The surface covered by the binder runs from the end of a helix, along a loop and onto neighboring strands, mixing hydrophobic side chains with a histidine, a glutamate and several arginines. It belongs to a RelE/ParE family toxin from a type II toxin-antitoxin system of Rhodobacterales. All structures here are models, and the effects on binding are computed estimates that no experiment has tested.

The target sequence is: MKLHLKPRARADLLAIRAWGEDTWGPQRSREFLEGLIEAIERLLEFPHLGRARPAFFPGLRSIRYRGYVIFYIPEADRIEVIAVLHERRNQAALDFASRVEES

The starting design, a 90-residue minibinder, is: MRRRRGSSIADQHISEFAEIIYENDDDYFARALRLLLSALEGLSESEKREFLKKLKKFVYYINNADDDDDEKRRRRANRGEKYLKKKLKQ

Computed backbone of the complex, before any changes:
């Protein structure tokens, strides 16, 4: 089982890191991102740990980490991370289908 | 028969357990849990031990989620673990 970050999910993580560096400084931001990545890595062991979110996209699931929601799809050989969004963001407005179609 | 890559029979049953703790109907949860037990009773003793080890870790993650407002899911995970552990260790 491998972890695959869709391009916009990777961009989400980079934006979170940059915001944290500006807000808390690089050390605190790195620690936060490491914890976020550890939460994502649990999905490799338990692909169905997250909530089912079929209303957003078939097969989509989510877990939470400290104010963020990690959206993913478990596949046979990998976990596809689709988005990492702050919980206050309007998640229903996001185009999950477009993100899933990316390489 | 095609083998699933990186997946054990214990992993398959953990995924089944994960799905049933999301059910909104308590009667359906109880029925689904009993069906899962029936499947687990057919496993070897080593497979049962592997399942119970994974189940304990899965329930730990459910209980220690950073932002988990779903008390029903936690309650079902704990009750389901207790039930399956008791039945499989008889």
């Amino acid at each position: 089982m491998k972890l695959h970050l869709k391009p916009r999910a990777r961009a989400d993580l980079l934006a979170i890191r940059a915001w944290g560096e500006d807000t808390w400084g690089p050390q605190r931001s790195r620690e936060f991102l490491e914890g976020l990545i550890e939460a994502i890595e649990r999905l490799l062991e338990f692909p169905h740990l997250g909530r089912a979110r079929p209303a957003f996209f078939p097969g989509l699931r989510s877990i939470r980490y400290r104010g963020y929601v990690i959206f993913y799809i478990p596949e046979a050989d990998r976990i596809e991370v689709i988005a990492v969004l702050h919980e206050r963001r309007n998640q229903a407005a996001l185009d999950f289908a477009s993100r899933v179609e990316e390489s | 028969m095609r083998r699933r890559r990186g997946s054990s029979i214990a992993d398959q049953h953990i995924s089944e357990f994960a799905e049933i703790i999301y059910e909104n109907d308590d009667d359906y949860f109880a029925r689904a849990l009993r069906l899962l037990l029936s499947a687990l009773e057919g496993l070897s003793e080593s497979e049962k031990r592997e399942f119970l080890k994974k189940l304990k870790k899965f329930v730990y993650y459910i209980n220690n989620a950073d932002d988990d407002d779903d008390e029903k899911r936690r309650r079902r995970a704990n009750r389901g673990e207790k039930y399956l552990k008791k039945k499989l260790k008889q």

From the binder's first helix, Ile14 rests on the target's Phe46, Ser15 and Ala18 meet its His48, Glu19 pairs with its Arg61, and Tyr22 lies along the loop at its Arg51. From the third helix, Phe58, Tyr61 and Ile62 gather around the target's Phe46 and Leu49, while Lys57 pairs with its Glu45. In a binder loop, Asp67 and Asp70 form salt bridges with the target's Arg64 and Arg51. Each round mutates the template, the best design so far, and is judged against it.

Introducing leucine in place of Phe58 is predicted to leave binding essentially intact. In the binder's third helix, the phenyl ring touches both Phe46 and Leu49 of the target. Leucine keeps only Phe46, and the binder's Tyr61 also loses Leu49. A smaller hydrophobic group seems adequate here, but it offers no advantage, and the starting design remains the template.

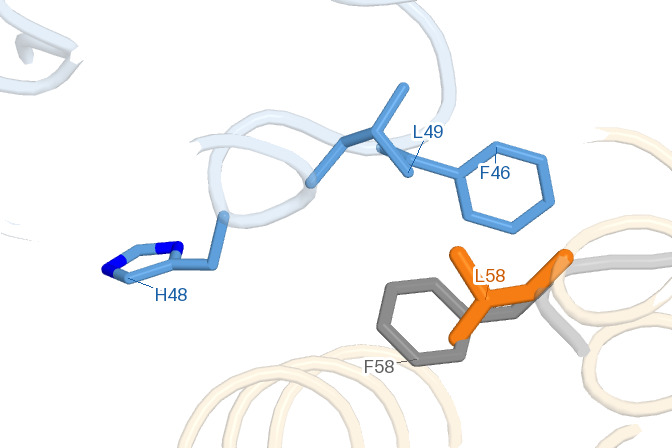
Leucine in place of Phe58 beside target Phe46, His48 and Leu49, with the old side chain gray, the new one orange and target residues blue. Here and below, any dashes link polar atoms that lie close in one sampled model; the discussion ignores those that don't recur across predictions.

With leucine in place of Phe58 and phenylalanine in place of Ala65, the binder appears in the model to match the template. The new ring in the third helix reaches the target's Arg42, where alanine made no lasting contact, and the binder's Asp68 and Arg73 gain polar links to the target loop. However, binder positions 58, 61 and 62 all stop packing against the target's Leu49. Gains and losses may cancel, and neither mutation is kept.

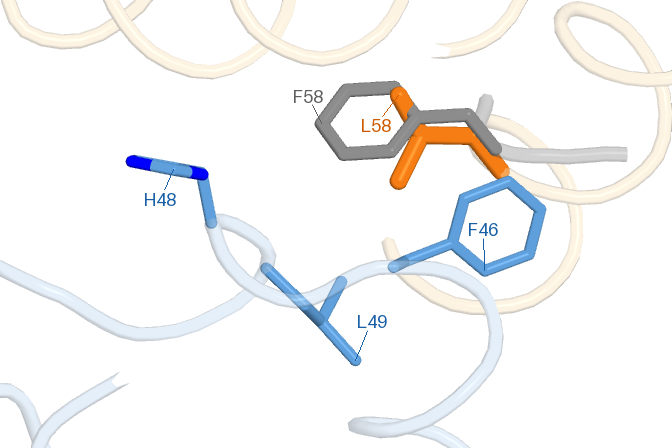
Leucine in place of Phe58, shown with target Phe46, His48 and Leu49.

With glycine in place of Ala18 and leucine in place of Phe58, predicted binding falls. Alanine's methyl group sits against the target's His48, which glycine only grazes, while Leu58 this time reaches both target Phe46 and Leu49. Since the leucine alone is neutral, suspicion falls on the glycine, which removes a small packing surface and tends to destabilize helices. The pair is dropped.

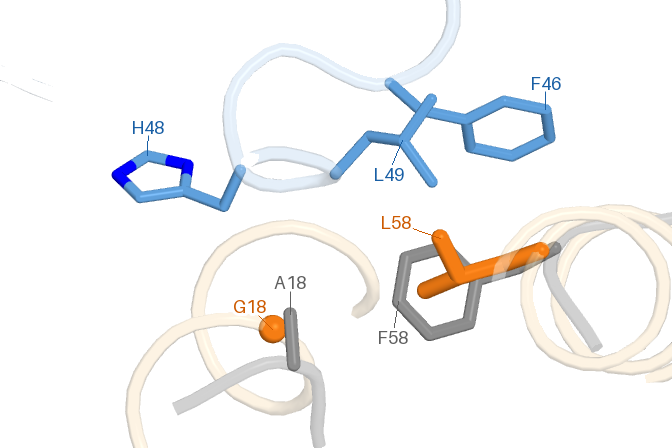
Glycine in place of Ala18 and leucine in place of Phe58, near target Phe46, His48 and Leu49.

With aspartate in place of Glu19 and phenylalanine in place of Ala65, affinity will probably increase greatly. Aspartate preserves the salt bridge to the target's Arg61 and adds both packing and a hydrogen bond to its His48, suggesting that the shorter chain sets the carboxylate where it can serve both. Phe65 lies against the target's Arg42, and the binder's Tyr61 exchanges its contact with target Leu49 for a hydrogen bond to Glu45. This round cannot divide the credit, and both mutations enter the template.

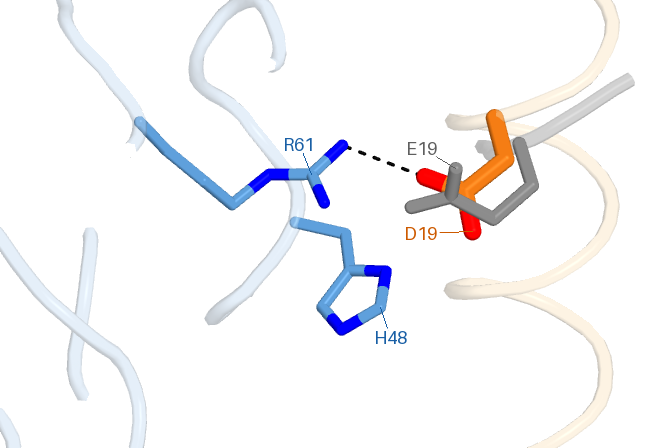
Aspartate in place of Glu19, with target His48 and Arg61.

Our calculations indicate that histidine in place of Arg4, together with glutamate in place of Asp19, strongly disfavors complex formation. Arg4, near the binder's amino terminus, only brushes the target, and histidine makes no lasting contact. Glu19 still leans on the target's His48 but forms neither that hydrogen bond nor the salt bridge to its Arg61. Position 19 is the likelier cause, although the mutations are not separated, and the template stands.

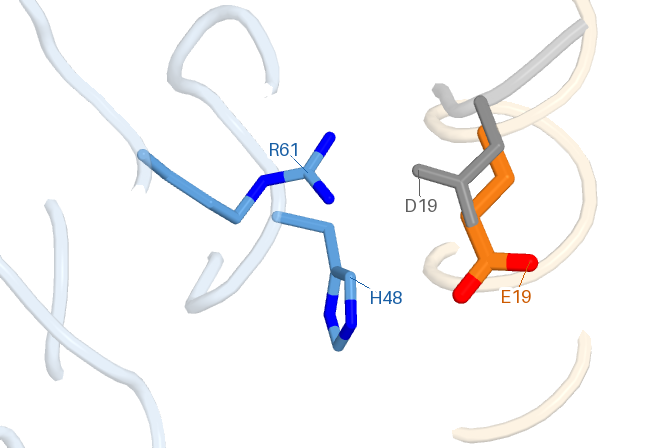
Glutamate in place of Asp19, with target His48 and Arg61.

Introducing glutamine in place of Ile14 and tyrosine in place of Arg73 is expected to lower binding sharply. Glutamine still touches the target's Phe46, but a polar amide is probably a poorer partner for that ring than isoleucine. Position 73, in the fourth helix, has no lasting target contact before or after. The binder shifts on the target, and its Tyr22 and Tyr61 lose hydrogen bonds. Neither mutation can be blamed alone, and both are discarded.

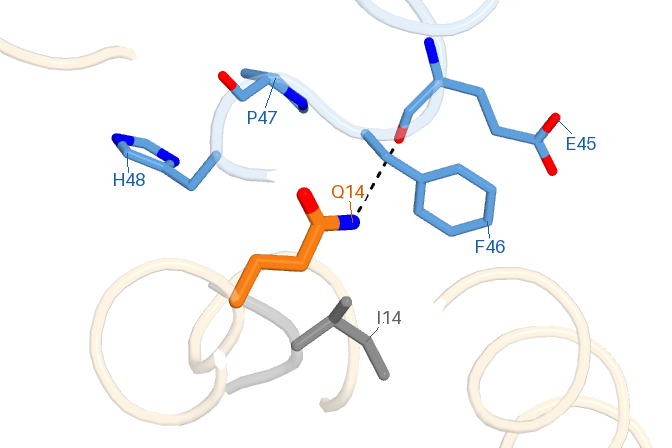
Glutamine in place of Ile14, beside target Glu45, Phe46, Pro47 and His48.

With tyrosine in place of Lys57 and tryptophan in place of Phe65, the modeled binder appears to underperform the template by a wide margin. Lysine packs against the target's Glu45 and Phe46 and pairs with the glutamate's charge, whereas tyrosine scarcely reaches either. Tryptophan leaves the target's Arg42 for its Ala39, Leu49 and Ile63. This new hydrophobic contact apparently cannot make up for what the pair gives away, and the template is unchanged.

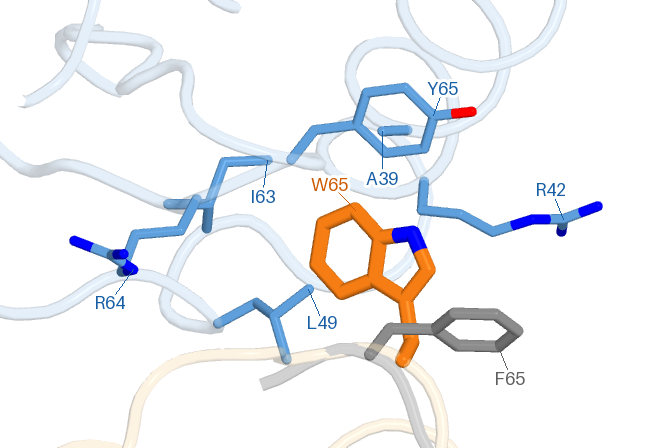
Tryptophan in place of Phe65, among target Ala39, Arg42, Leu49, Ile63, Arg64 and Tyr65.

With tryptophan in place of Ser15, computed binding falls steeply. Serine sits against the target's His48, and the indole extends that contact to Pro47. Yet the binder's Asp19, one helical turn away, no longer packs against the histidine. The large ring may crowd an arrangement that matters more than the added surface, and serine stays.

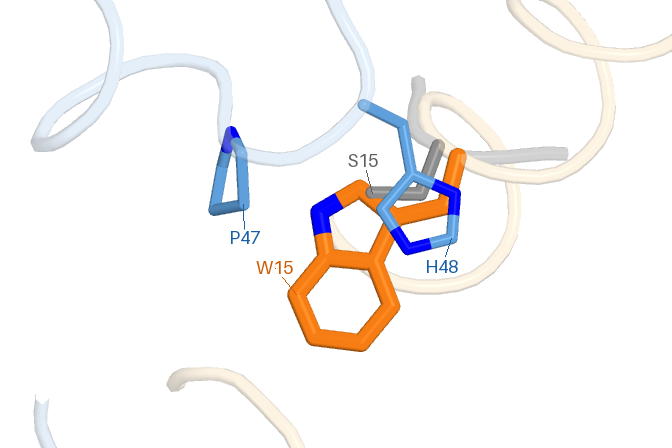
Tryptophan in place of Ser15, next to target Pro47 and His48.

With asparagine in place of Lys57, affinity will probably decrease. The short, neutral side chain loses the salt bridge to the target's Glu45 and only skims its Phe46. The binder's Tyr61 also lets go of both, and Phe65 leaves the target's Arg42. Lysine, which is retained, seems to supply both a charge for the glutamate and a long aliphatic stem for packing.

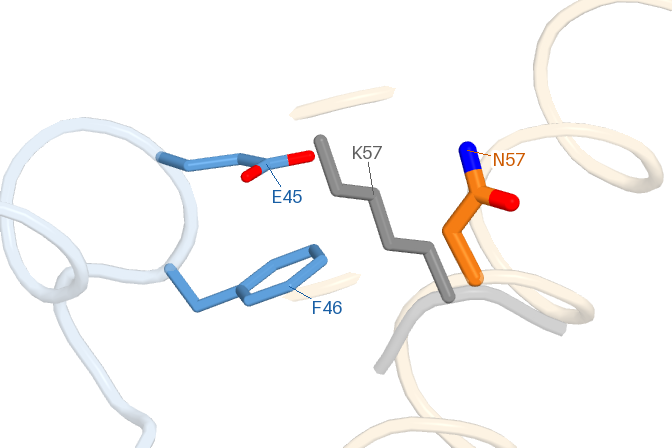
Asparagine in place of Lys57, with target Glu45 and Phe46.

Our calculations indicate that tyrosine in place of Phe58 strongly disfavors the complex. The ring still meets the target's Phe46 and Leu49. Elsewhere, the binder's Asp19 stops packing against target His48, and Phe65 gains a backbone hydrogen bond to target Arg42. These contacts hardly explain so large an effect, though a hydroxyl may be costly to bury among nonpolar neighbors. The template keeps phenylalanine.

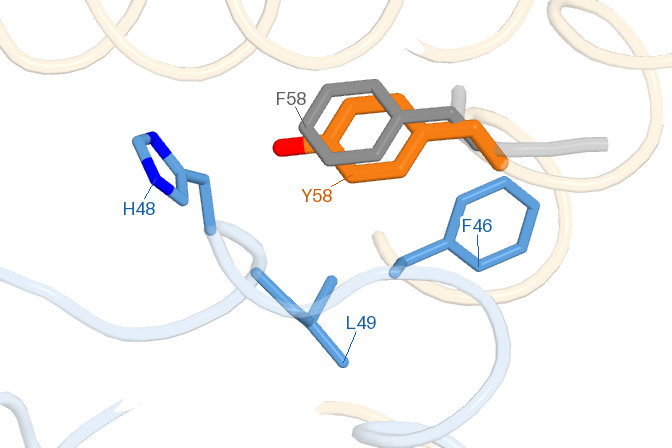
Tyrosine in place of Phe58, with target Phe46, His48 and Leu49.

Introducing leucine in place of Asp19 is predicted to lower binding greatly. Leucine is close to aspartate in size and still packs against the target's His48, but it can neither hydrogen-bond to that ring nor pair with the target's Arg61. The binder's Ser15 picks up a hydrogen bond to the histidine, apparently a poor substitute. Shape alone does not seem to satisfy this site, and the mutation is set aside.

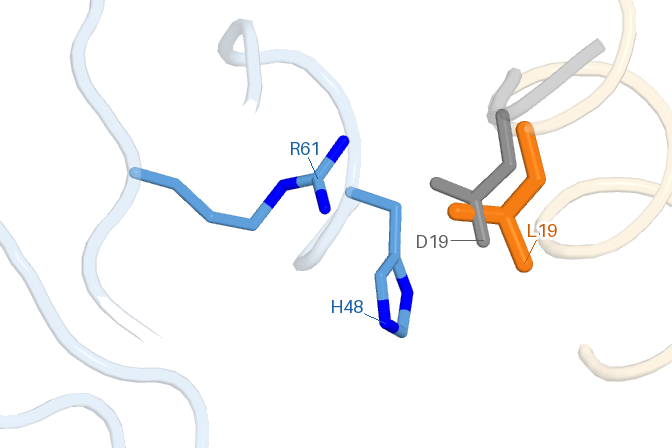
Leucine in place of Asp19, with target His48 and Arg61.

With tryptophan in place of Phe58, the binder appears, by calculation, to fall far short of the template. No reliable bound arrangement emerges, so there are no new contacts to inspect. The space beside the target's Phe46 and Leu49, which accepts phenylalanine or leucine, may be too tight for an indole. The template is unchanged.

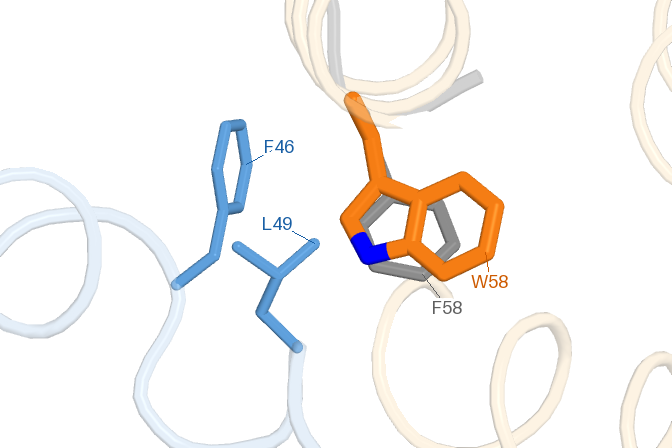
Tryptophan in place of Phe58, with target Phe46 and Leu49.

With glutamate in place of Phe58, predicted binding drops heavily. Again the model cannot place the binder with confidence. A carboxylate against the target's Phe46 and Leu49 would give up water without gaining a charged partner. Together, the variants suggest that position 58 needs a nonpolar side chain no larger than the phenylalanine it keeps.

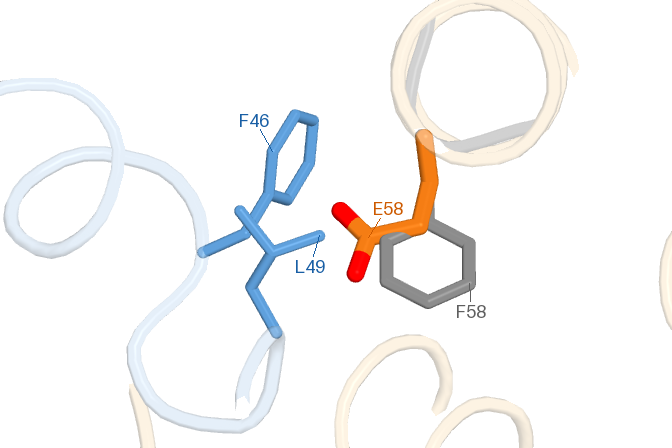
Glutamate in place of Phe58, laid onto the template's pose beside target Phe46 and Leu49.

With asparagine in place of Ser15, affinity will probably increase. Both side chains pack against the target's His48, and no contact is gained or lost, so the contacts do not account for the improvement. A compact amide may fill the space a little better than serine without the bulk of tryptophan. Asn15 joins Asp19 and Phe65 in the template.

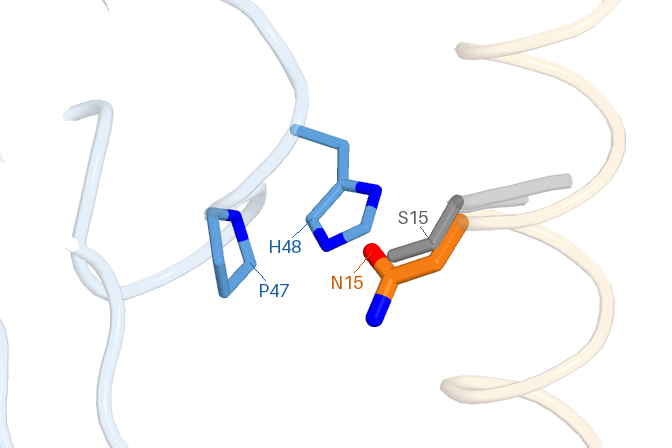
Asparagine in place of Ser15, next to target Pro47 and His48.

Our calculations indicate that tryptophan in place of Asp19, combined with threonine in place of Ile62, strongly disfavors association. No trustworthy pose is found. The first mutation removes the carboxylate that serves the target's His48 and Arg61, and the second puts a polar group in the third helix where isoleucine lightly touches its Leu49. Earlier rounds make the loss of aspartate a plausible cause, but threonine may contribute. Neither is kept.

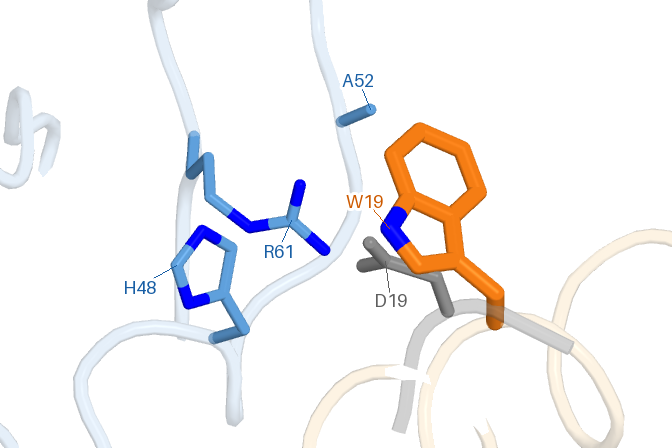
Tryptophan in place of Asp19, with target His48, Ala52 and Arg61.

Introducing isoleucine in place of Asp70 is expected to lower binding. This loop aspartate forms a salt bridge with the target's Arg51, while isoleucine finds no lasting partner. The binder's Asp69 takes over the bridge, but its Tyr61 loses the hydrogen bond to target Glu45. The neighboring acid seems an imperfect stand-in, and Asp70 remains.

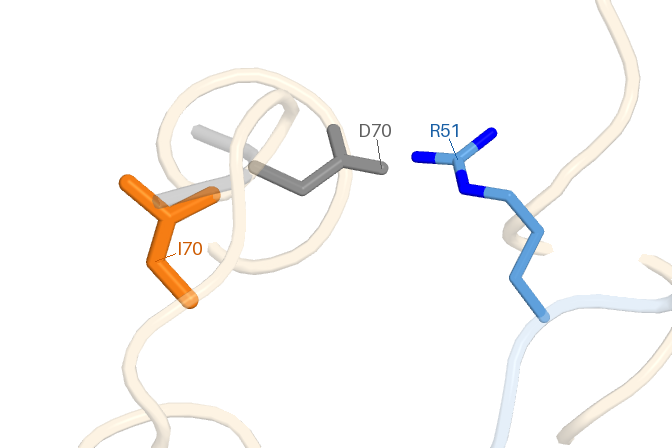
Isoleucine in place of Asp70, with target Arg51.

With glutamate in place of Asp19, the modeled binder appears much weaker than the template. Glutamate retains the hydrogen bond to the target's His48 and the salt bridge to its Arg61, losing only the packing against the histidine. Because this mutation stands alone and conserves charge, it suggests that one extra methylene is enough to spoil the fit, and that aspartate supplied much of the earlier paired gain. Aspartate stays.

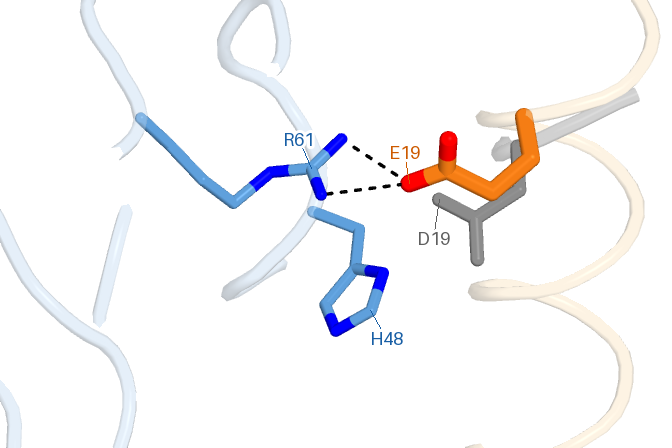
Glutamate in place of Asp19, with target His48 and Arg61.

With serine in place of Asp11, computed binding stays about level. Neither side chain makes a lasting contact with the target from this part of the first helix, so the lost charge seems to matter little. The mutation is not adopted.

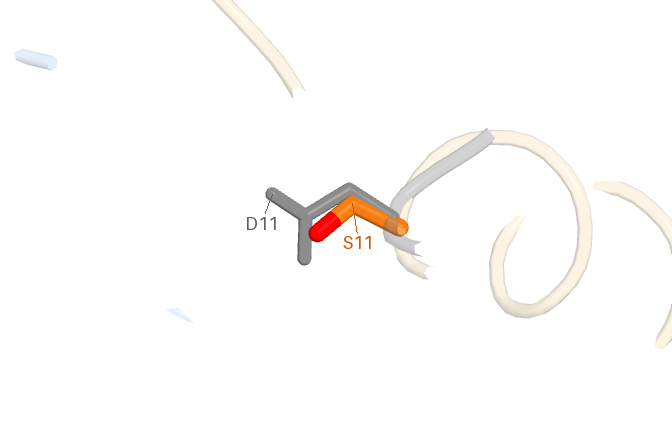
Serine in place of Asp11, with no target residue near enough to be drawn.

The best design carries asparagine in place of Ser15, aspartate in place of Glu19 and phenylalanine in place of Ala65. Its interface is modeled with confidence, and it is predicted to bind far better than the starting design.

Its sequence is: MRRRRGSSIADQHINEFADIIYENDDDYFARALRLLLSALEGLSESEKREFLKKLKKFVYYINNFDDDDDEKRRRRANRGEKYLKKKLKQ

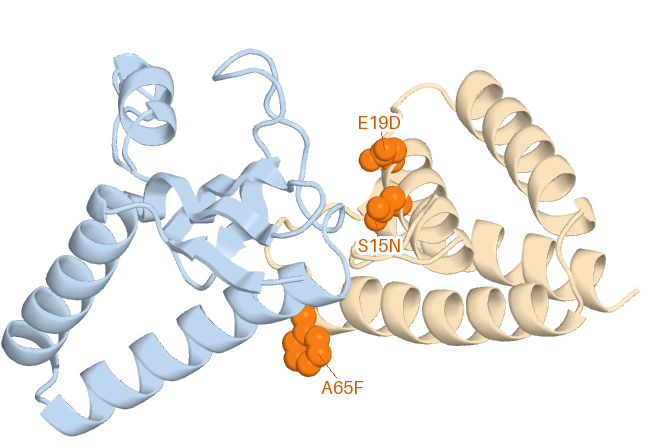
The final complex, with the target pale blue, the binder pale orange and the side chains that differ from the start as orange spheres.

Around the target's His48, the predictions favor compact side chains on the binder's first helix: asparagine at 15, alanine at 18 and above all aspartate at 19, which packs and hydrogen-bonds with the histidine while pairing with the target's Arg61. Against the target's Phe46 and Leu49 they favor moderate hydrophobic bulk, with phenylalanine at binder position 58, where leucine is tolerated, and probably isoleucine at 14. Flanking charges are best matched by the binder's Lys57 for target Glu45 and its Asp70 for target Arg51. The binder's Tyr61 and Phe65 cover the target's Arg42, although the separate worth of each is unknown.

The predictions argue against a longer or uncharged side chain at binder position 19, tryptophan at 15, anything polar or oversized at 58, and removal of the charges at 57 and 70. On this surface they favor side chains of the right length and polarity over those that merely add area.